Q: The target is a bacterial nuclear transport factor 2 family protein.

Target sequence: MKKLVHRWFDVWRKGNFQDIPVTDDFKHTSPYGTIEGKKEYLEVVEANREKFLGHTFEIHDEIYAENKGCIRYTARKDDFFLEVTEWHYLGDGGITEIVSYYNIEERRIDL

Starting minibinder: SRPPTPEEEARVEAFLEFLRRYFPEAYRQVVRVLRRGRLSRRDAFEAIEEFDETPAGGNLAGVFLRAVARRVRR

Here is the predicted structure of the unmutated complex.
């Protein structure tokens, strides 16, 4: 599990987004919605490519079980930062689901 | 402020559809403030322009909602 999660972070550090180590049925859940499918997720990422480039990722805590991991990290670029706690779930041949918890800066934005 | 041009309105509609599809919680919040008159269509376009210029770090919807929050009237 740990090697797959670290490959995930290496992809985001390098910007080779097509290389994410996920299953075809991958799901990504954020506070604002769920994207279902590796292809669909990569379409969103590639359409917004420049917003994901150039970040550093500092891992603070990581805990692994046989088929899952929980990672607490900070993503940073310039003055932007994002504090994240996220769960990664192992599927057949890769990460099958990520459930991510974060806010911009200090708190969730509610209008 | 002036109403959006047809091109600006098209950008707003395309972005709202993107939110509806992928970030429905964010979509509902934005539509609510638009319907209540707390956010104009011009304000929505300007929030999209700010979003386009801002890093996201994996939080596309949150970055957009911050831009919206700066423009929402009480």
């Amino acid at each position: 599990m740990k090697k797959l999660v670290h490959r995930w972070f290496d992809v985001w550090r390098k910007g080779n987004f097509q290389d994410i180590p996920v299953t075809d049925d991958f799901k990504h859940t954020s506070p604002y919605g769920t994207i279902e499918g590796k292809k669909e997720y990569l379409e969103v990422v590639e359409a917004n490519r420049e917003k994901f480039l150039g970040h550093t990722f500092e891992i603070h805590d990581e805990i692994y079980a046989e088929n899952k991991g929980c990672i607490r990290y900070t993503a940073r670029k310039d003055d932007f930062f994002l504090e994240v706690t996220e769960w990664h779930y192992l599927g057949d041949g890769g990460i099958t689901e990520i459930v991510s918890y974060y806010n911009i800066e200090e708190r969730r934005i509610d209008l | 402020s002036r109403p959006p041009t047809p091109e600006e309105e098209a950008r707003v509609e395309a972005f709202l559809e993107f939110l509806r599809r992928y970030f429905p919680e964010a979509y509902r919040q934005v539509v609510r403030v638009l319907r209540r008159g707390r956010l104009s269509r011009r304000d929505a376009f300007e929030a999209i322009e700010e979003f386009d210029e801002t890093p996201a770090g994996g939080n596309l919807a949150g970055v957009f909602l911050r831009a919206v929050a700066r423009r929402v009237r009480r």

A: All structures and changes in binding here are predictions, not measurements.

Q: What does N59D do to the binder?

A: The modelled interface improves, and this becomes the running best. The loop asparagine rests against the target's L82, Y102 and I104. Aspartate keeps L82 and Y102, adds F80, hydrogen-bonds to Y102 and forms a salt bridge with R107. A negative charge of much the same shape probably suits the nearby arginine.

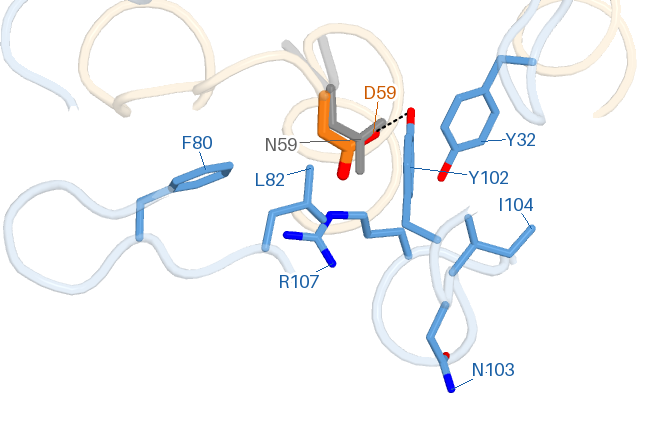
N59D, with the old side chain gray, the new one orange and target residues, including F80, L82, Y102 and R107, blue. In every panel, a dashed line is a polar contact in that particular model; the discussion ignores those that don't recur across predictions.

Q: With D59 in place, how does G58P+D59P+L60M fare?

A: It is strongly disfavored by the calculation, and no reliable binding pose emerges. Proline removes the carboxylate that pairs with target R107, and two in succession may distort the loop. The three mutations' effects cannot be separated.

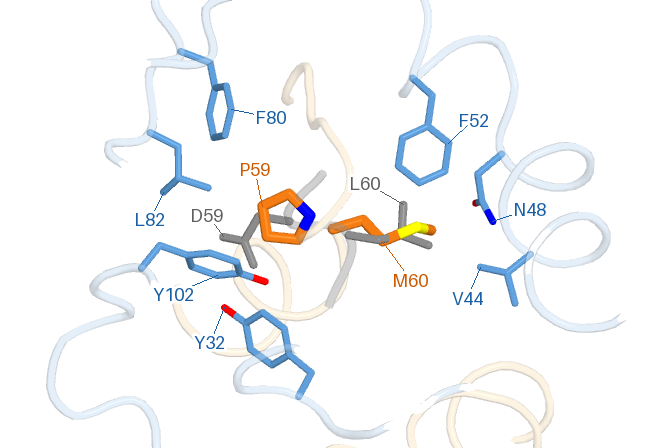
D59P and L60M near target N48, F52, F80, L82 and Y102.

Q: And A26L+G58P+L60E?

A: This is far inferior by the score, with no dependable placement on the target. In the running best, A26 touches target Y32, and L60 lies against target N48 and F52. Burying a charge at 60 could be costly, though the proline or the larger residue at 26 may also contribute.

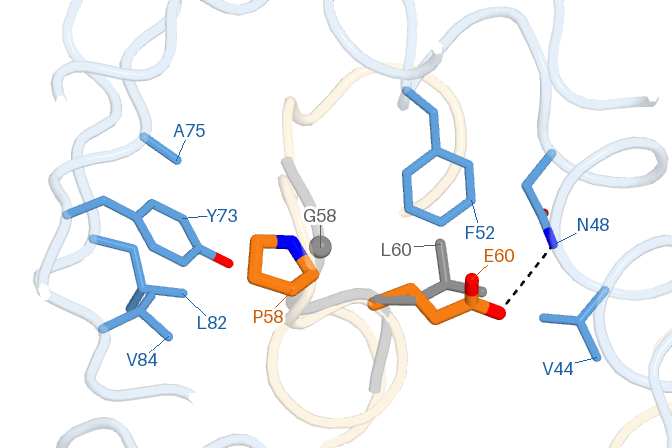
L60E and G58P with target V44, N48, F52 and L82.

Q: What about A61E alone?

A: It is predicted to be very harmful. This alanine in the binder's fourth helix sits against target Y32. The variant's pose is uncertain, but a long, charged side chain plausibly fits badly where a methyl group meets an aromatic ring.

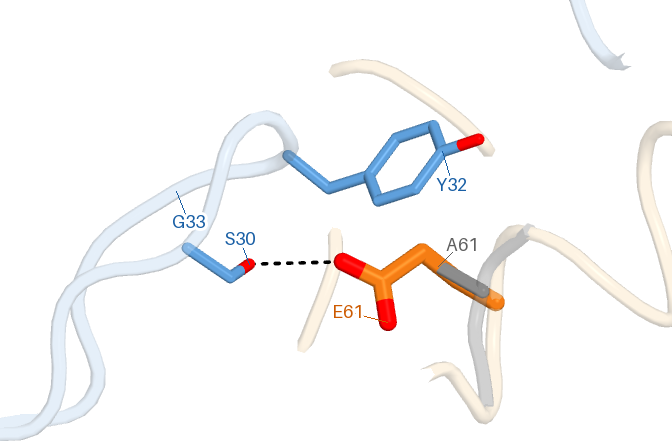
A61E beside target S30, Y32 and G33.

Q: What happens with V33A?

A: The design is predicted to bind more weakly. Valine in the second helix only grazes target I109 and L111; alanine grazes just I109, and binder Q29 stops resting on L111. Binder R66 also comes near the like-charged target R107. These shifts may outweigh a new contact between binder V72 and I109.

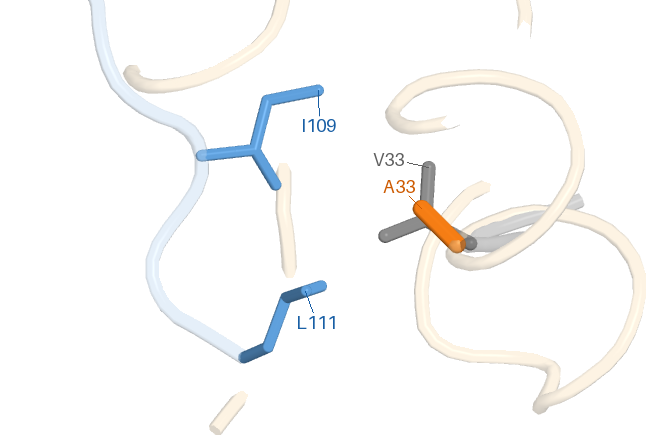
V33A near target I109 and L111.

Q: How does D52W+G58I+D59Y compare with the running best?

A: It is heavily disfavored by the calculation, which finds no convincing complex. Binder D52 originally bonds to target K51 through its backbone, while D59 uses its side chain to engage target Y102 and R107. Losing that acid and adding three bulky residues may disrupt the loop's fit.

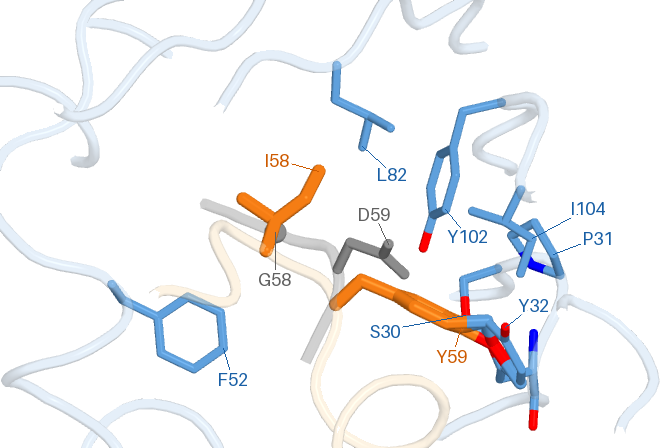
D59Y and G58I with target Y32, F52, L82 and Y102.

Q: What comes of F51Y+A61G+A69L?

A: The modelled interface deteriorates sharply, leaving no trustworthy pose. Binder F51, A61 and A69 touch target K51, Y32 and I109, respectively. Glycine removes a methyl group and can loosen a helix, while the other mutations might crowd their neighbors. Any of them could be responsible.

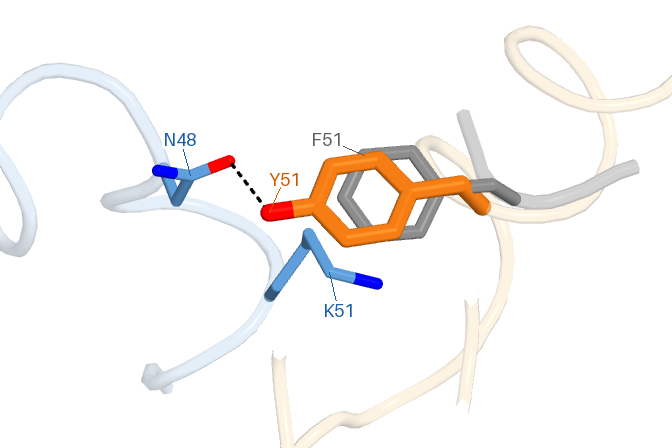
F51Y beside target N48 and K51.

Q: And the trial with R21E+Y22K+E25D?

A: It is inferior by the score. In the first helix, R21 brushes the target's acidic E40 and E43, whereas glutamate makes no lasting contact, perhaps through repulsion. Lysine at 22 still touches target V44 but loses tyrosine's contact with I35 and hydrogen bond to E43. D25 preserves the packing and backbone bond with target Y32, so the other two mutations look the likelier causes.

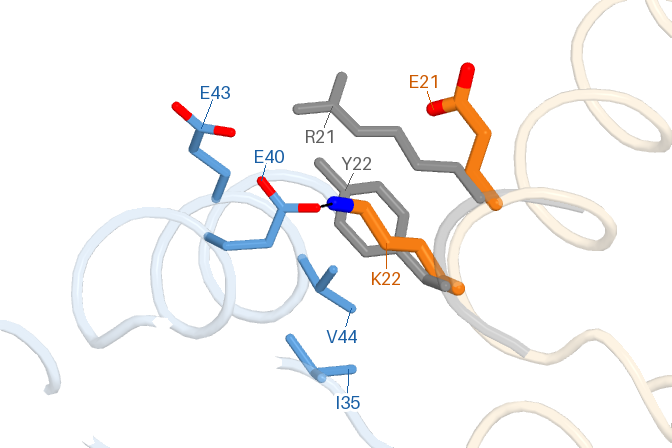
Y22K and R21E with target I35, E40, E43 and V44.

Q: What does F23R do?

A: Predicted binding is much weaker. The binder's loop phenylalanine lies on a hydrophobic patch formed by target Y32, I35 and V44. The arginine variant cannot be placed with confidence, which suggests that a flexible, charged side chain is a poor substitute for the ring.

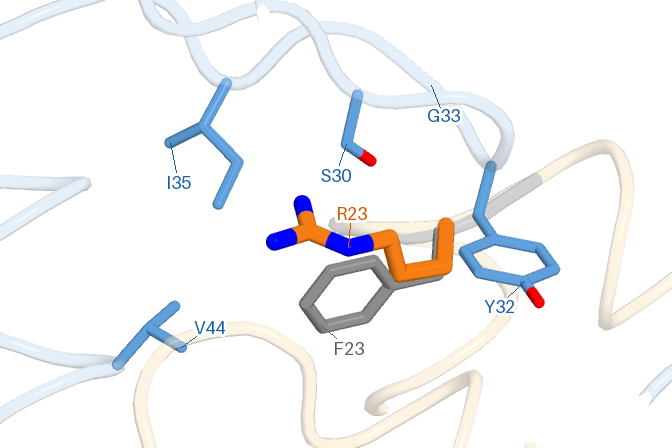
F23R laid onto the earlier design's pose, with target Y32, I35 and V44.

Q: How about R66W?

A: The calculation disfavors it. Arginine in the fourth helix lies against target R107; tryptophan keeps that contact and adds E106, while binder G62 gains a backbone hydrogen bond to R107. These contacts do not explain the decline.

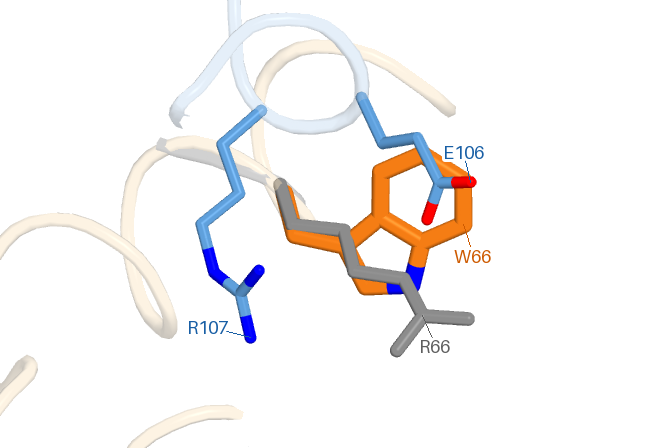
R66W beside target E106 and R107.

Q: What is the effect of D59L?

A: It is predicted to be highly harmful. Leucine still nestles against target F80, L82 and Y102 and picks up I104, but cannot make the Y102 hydrogen bond or R107 salt bridge. Elsewhere, binder F23 leaves target I35 and V44, and binder E25 loses its backbone bond to Y32. Hydrophobic packing alone seems insufficient at 59.

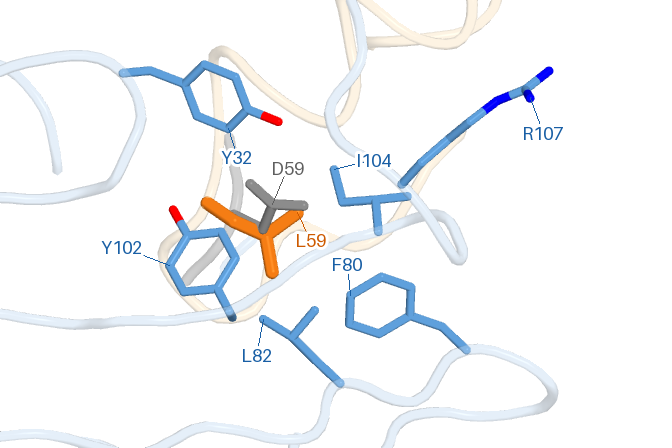
D59L among target F80, L82, Y102, I104 and R107.

Q: What about V33A+A44V+A67I?

A: The modelled interface improves greatly, making this the running best. None of the three new residues touches the target consistently. Elsewhere, binder R21 gains a salt bridge and Y22 a hydrogen bond with target E40, and Q29 bonds to the backbone of target L111. Binder R32, R36 and R38 give up contacts with the target's end.

Larger hydrophobic residues in the third and fourth helices may adjust the binder's own packing. Since V33A alone is disfavored, the gain probably depends on A44V, A67I or both, but neither is isolated.

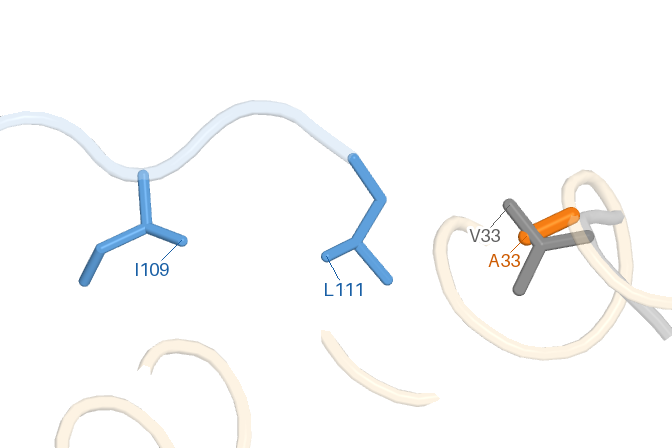
V33A with target I109 and L111.

Q: From that design, what does A33V+D43E+I67A do?

A: The result is far inferior by the score. The restored valine touches target I109, while binder positions 43 and 67 stay off the interface. The new bonds from binder R21 and Y22 to E40, and from Q29 to L111, disappear. This fits an indirect role for I67 without proving it, and retaining V44 does not prevent the decline.

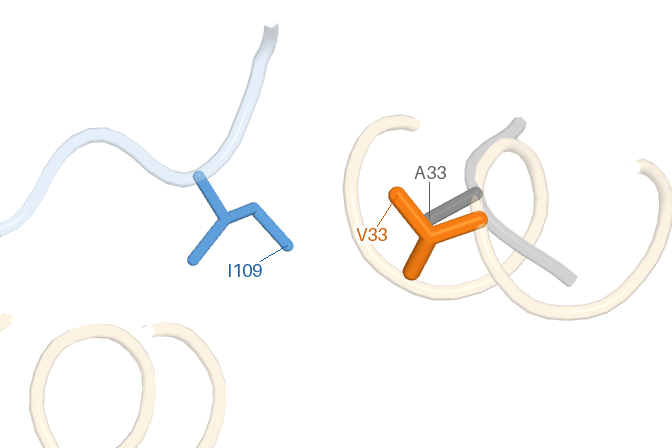
A33V beside target I109.

Q: How does G58F fare?

A: It is predicted to be harmless but no real help, so the running best keeps glycine. That loop residue only skims target F52 and Y102. Phenylalanine reaches target W12, F52 and F57 and makes a backbone hydrogen bond to Y102. Lost bonds from binder Y22 to E40 and Q29 to I109 may offset the gains.

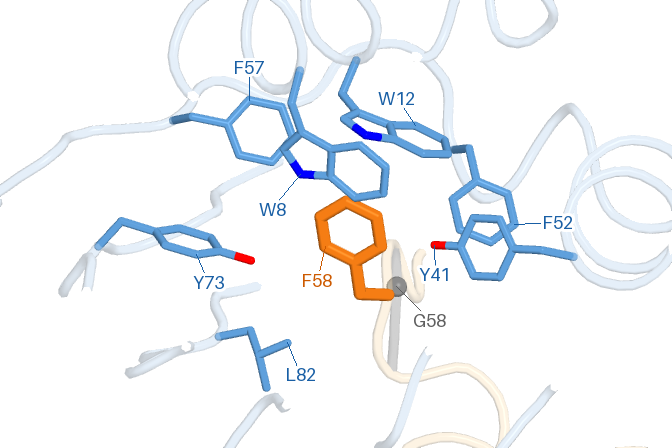
G58F among target W12, F52 and F57.

Q: And L60M by itself?

A: The modelled interface deteriorates markedly. At the start of the fourth helix, methionine touches target N48, K51 and F52, just as leucine does. Farther along, however, binder L65 loses target L111, and R66 trades hydrogen bonds with target N103 and R107 for a salt bridge with E106. Leucine's branched shape may help seat the whole helix.

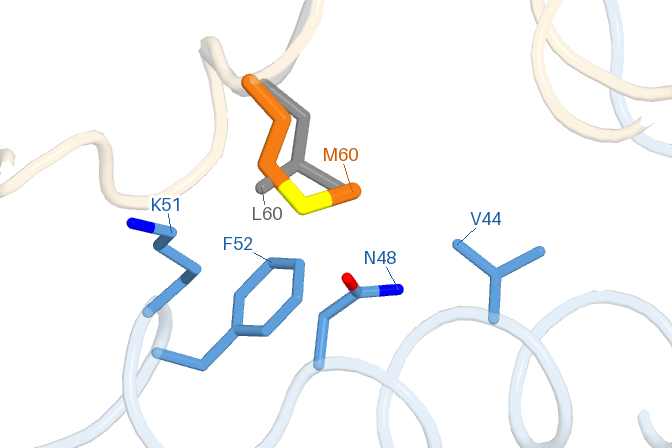
L60M with target V44, N48, K51 and F52.

Q: What happens with F51E+A56Y+A61W?

A: The calculation strongly disfavors it and yields no credible pose. Glutamate removes the ring that lies on target K51. Large aromatics replace A56, which brushes target K51 and F80, and A61, which meets target Y32. Crowding is plausible, but no single mutation can be blamed.

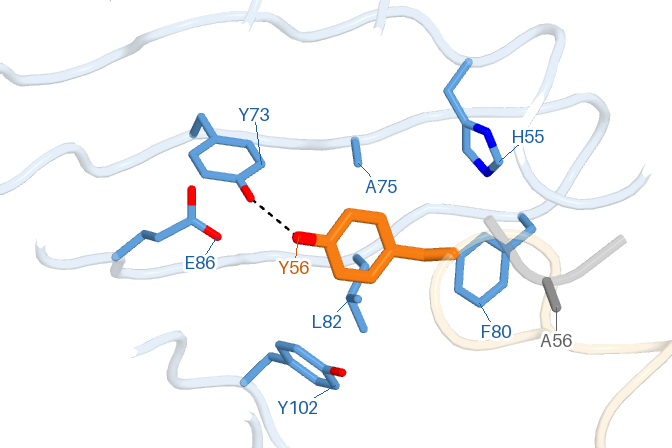
A56Y near target H55, Y73, F80 and L82.

Q: What of R21D+E25P+L60M?

A: This design is predicted to bind far more weakly. Aspartate at 21 loses the salt bridge to target E40. Proline at 25 still touches target Y32 but loses the backbone bond, consistent with its lack of an amide hydrogen. Binder F23 also leaves target I35 and V44. M60 keeps leucine's partners, yet is very costly alone, so the others' share is unclear.

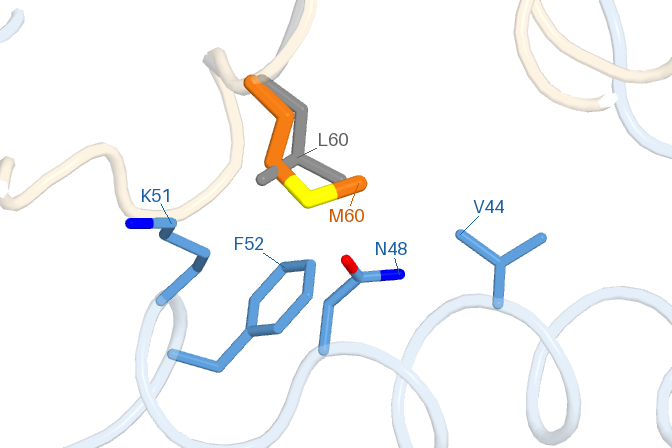
L60M beside target N48, K51 and F52.

Q: How does A26L+G57F+V63G turn out?

A: It is much inferior by the score. The binder's new F57 keeps the backbone bond to target K51 and adds contacts with target W12, F52, H55, F57 and A75. But L26 loses alanine's light touch on target Y32, G63 loses valine's contact with target F80, and binder R21 and Y22 let go of E40. Glycine may also weaken the fourth helix, though the individual effects remain unresolved.

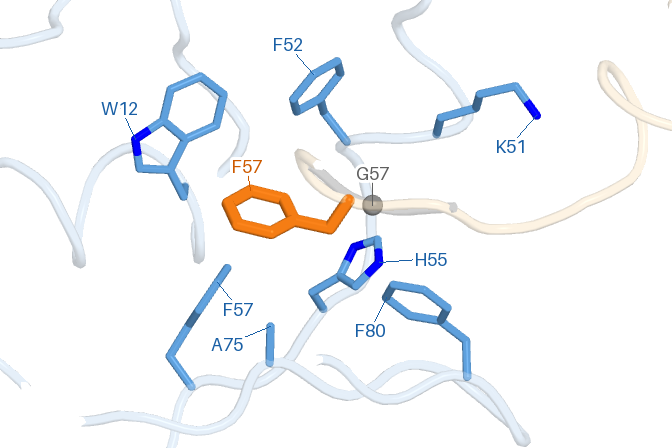
G57F among target W12, K51, F52, H55, F57 and A75.

Q: Which design is best overall?

A: The one carrying V33A+A44V+N59D+A67I. It is far superior to the start by the score, and its interface is predicted with confidence.

Final sequence: SRPPTPEEEARVEAFLEFLRRYFPEAYRQVVRALRRGRLSRRDVFEAIEEFDETPAGGDLAGVFLRIVARRVRR

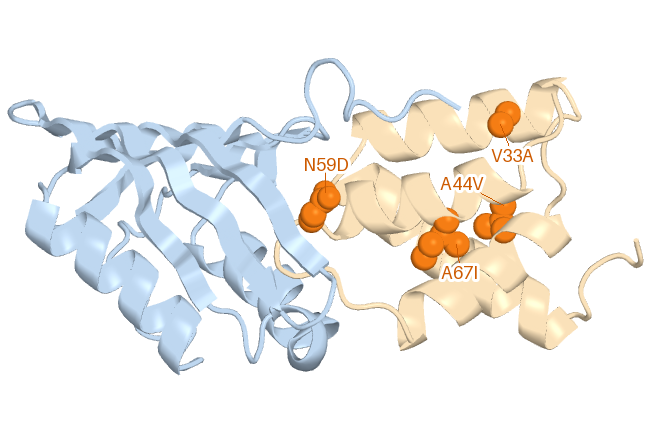
The whole final complex, with the target pale blue, the binder pale orange and side chains that differ from the start as orange spheres.

Q: What does this target want from a binder?

A: The predictions favor aromatic residues at binder positions 18, 22 and 23, covering the target's Y32, I35 and V44, with R21 and Y22 bonding to target E40. Binder E25 makes a backbone bond to target Y32, and the backbone at 51, 52, 54 and 57 holds target K51.

They favor aspartate at 59 over asparagine or leucine. It lies against target F80, L82 and Y102 and finds polar partners nearby: Y102 and R107 at first, N103 in the final design. They also favor leucine at 60 against target N48, K51 and F52, and a small alanine at 61 against Y32. Hydrophobic binder L65, V68 and V72 gather around target L111, while Q29 bonds to its backbone. Away from the interface, V44 and I67 are favored in combination with A33.

The predictions argue against arginine at 23, glutamate at 61, methionine at 60 and tryptophan at 66. Prolines in the 58–59 loop look risky, though they appear only alongside other mutations. Position 58 tolerates phenylalanine, but extra contacts alone do not ensure tighter predicted binding.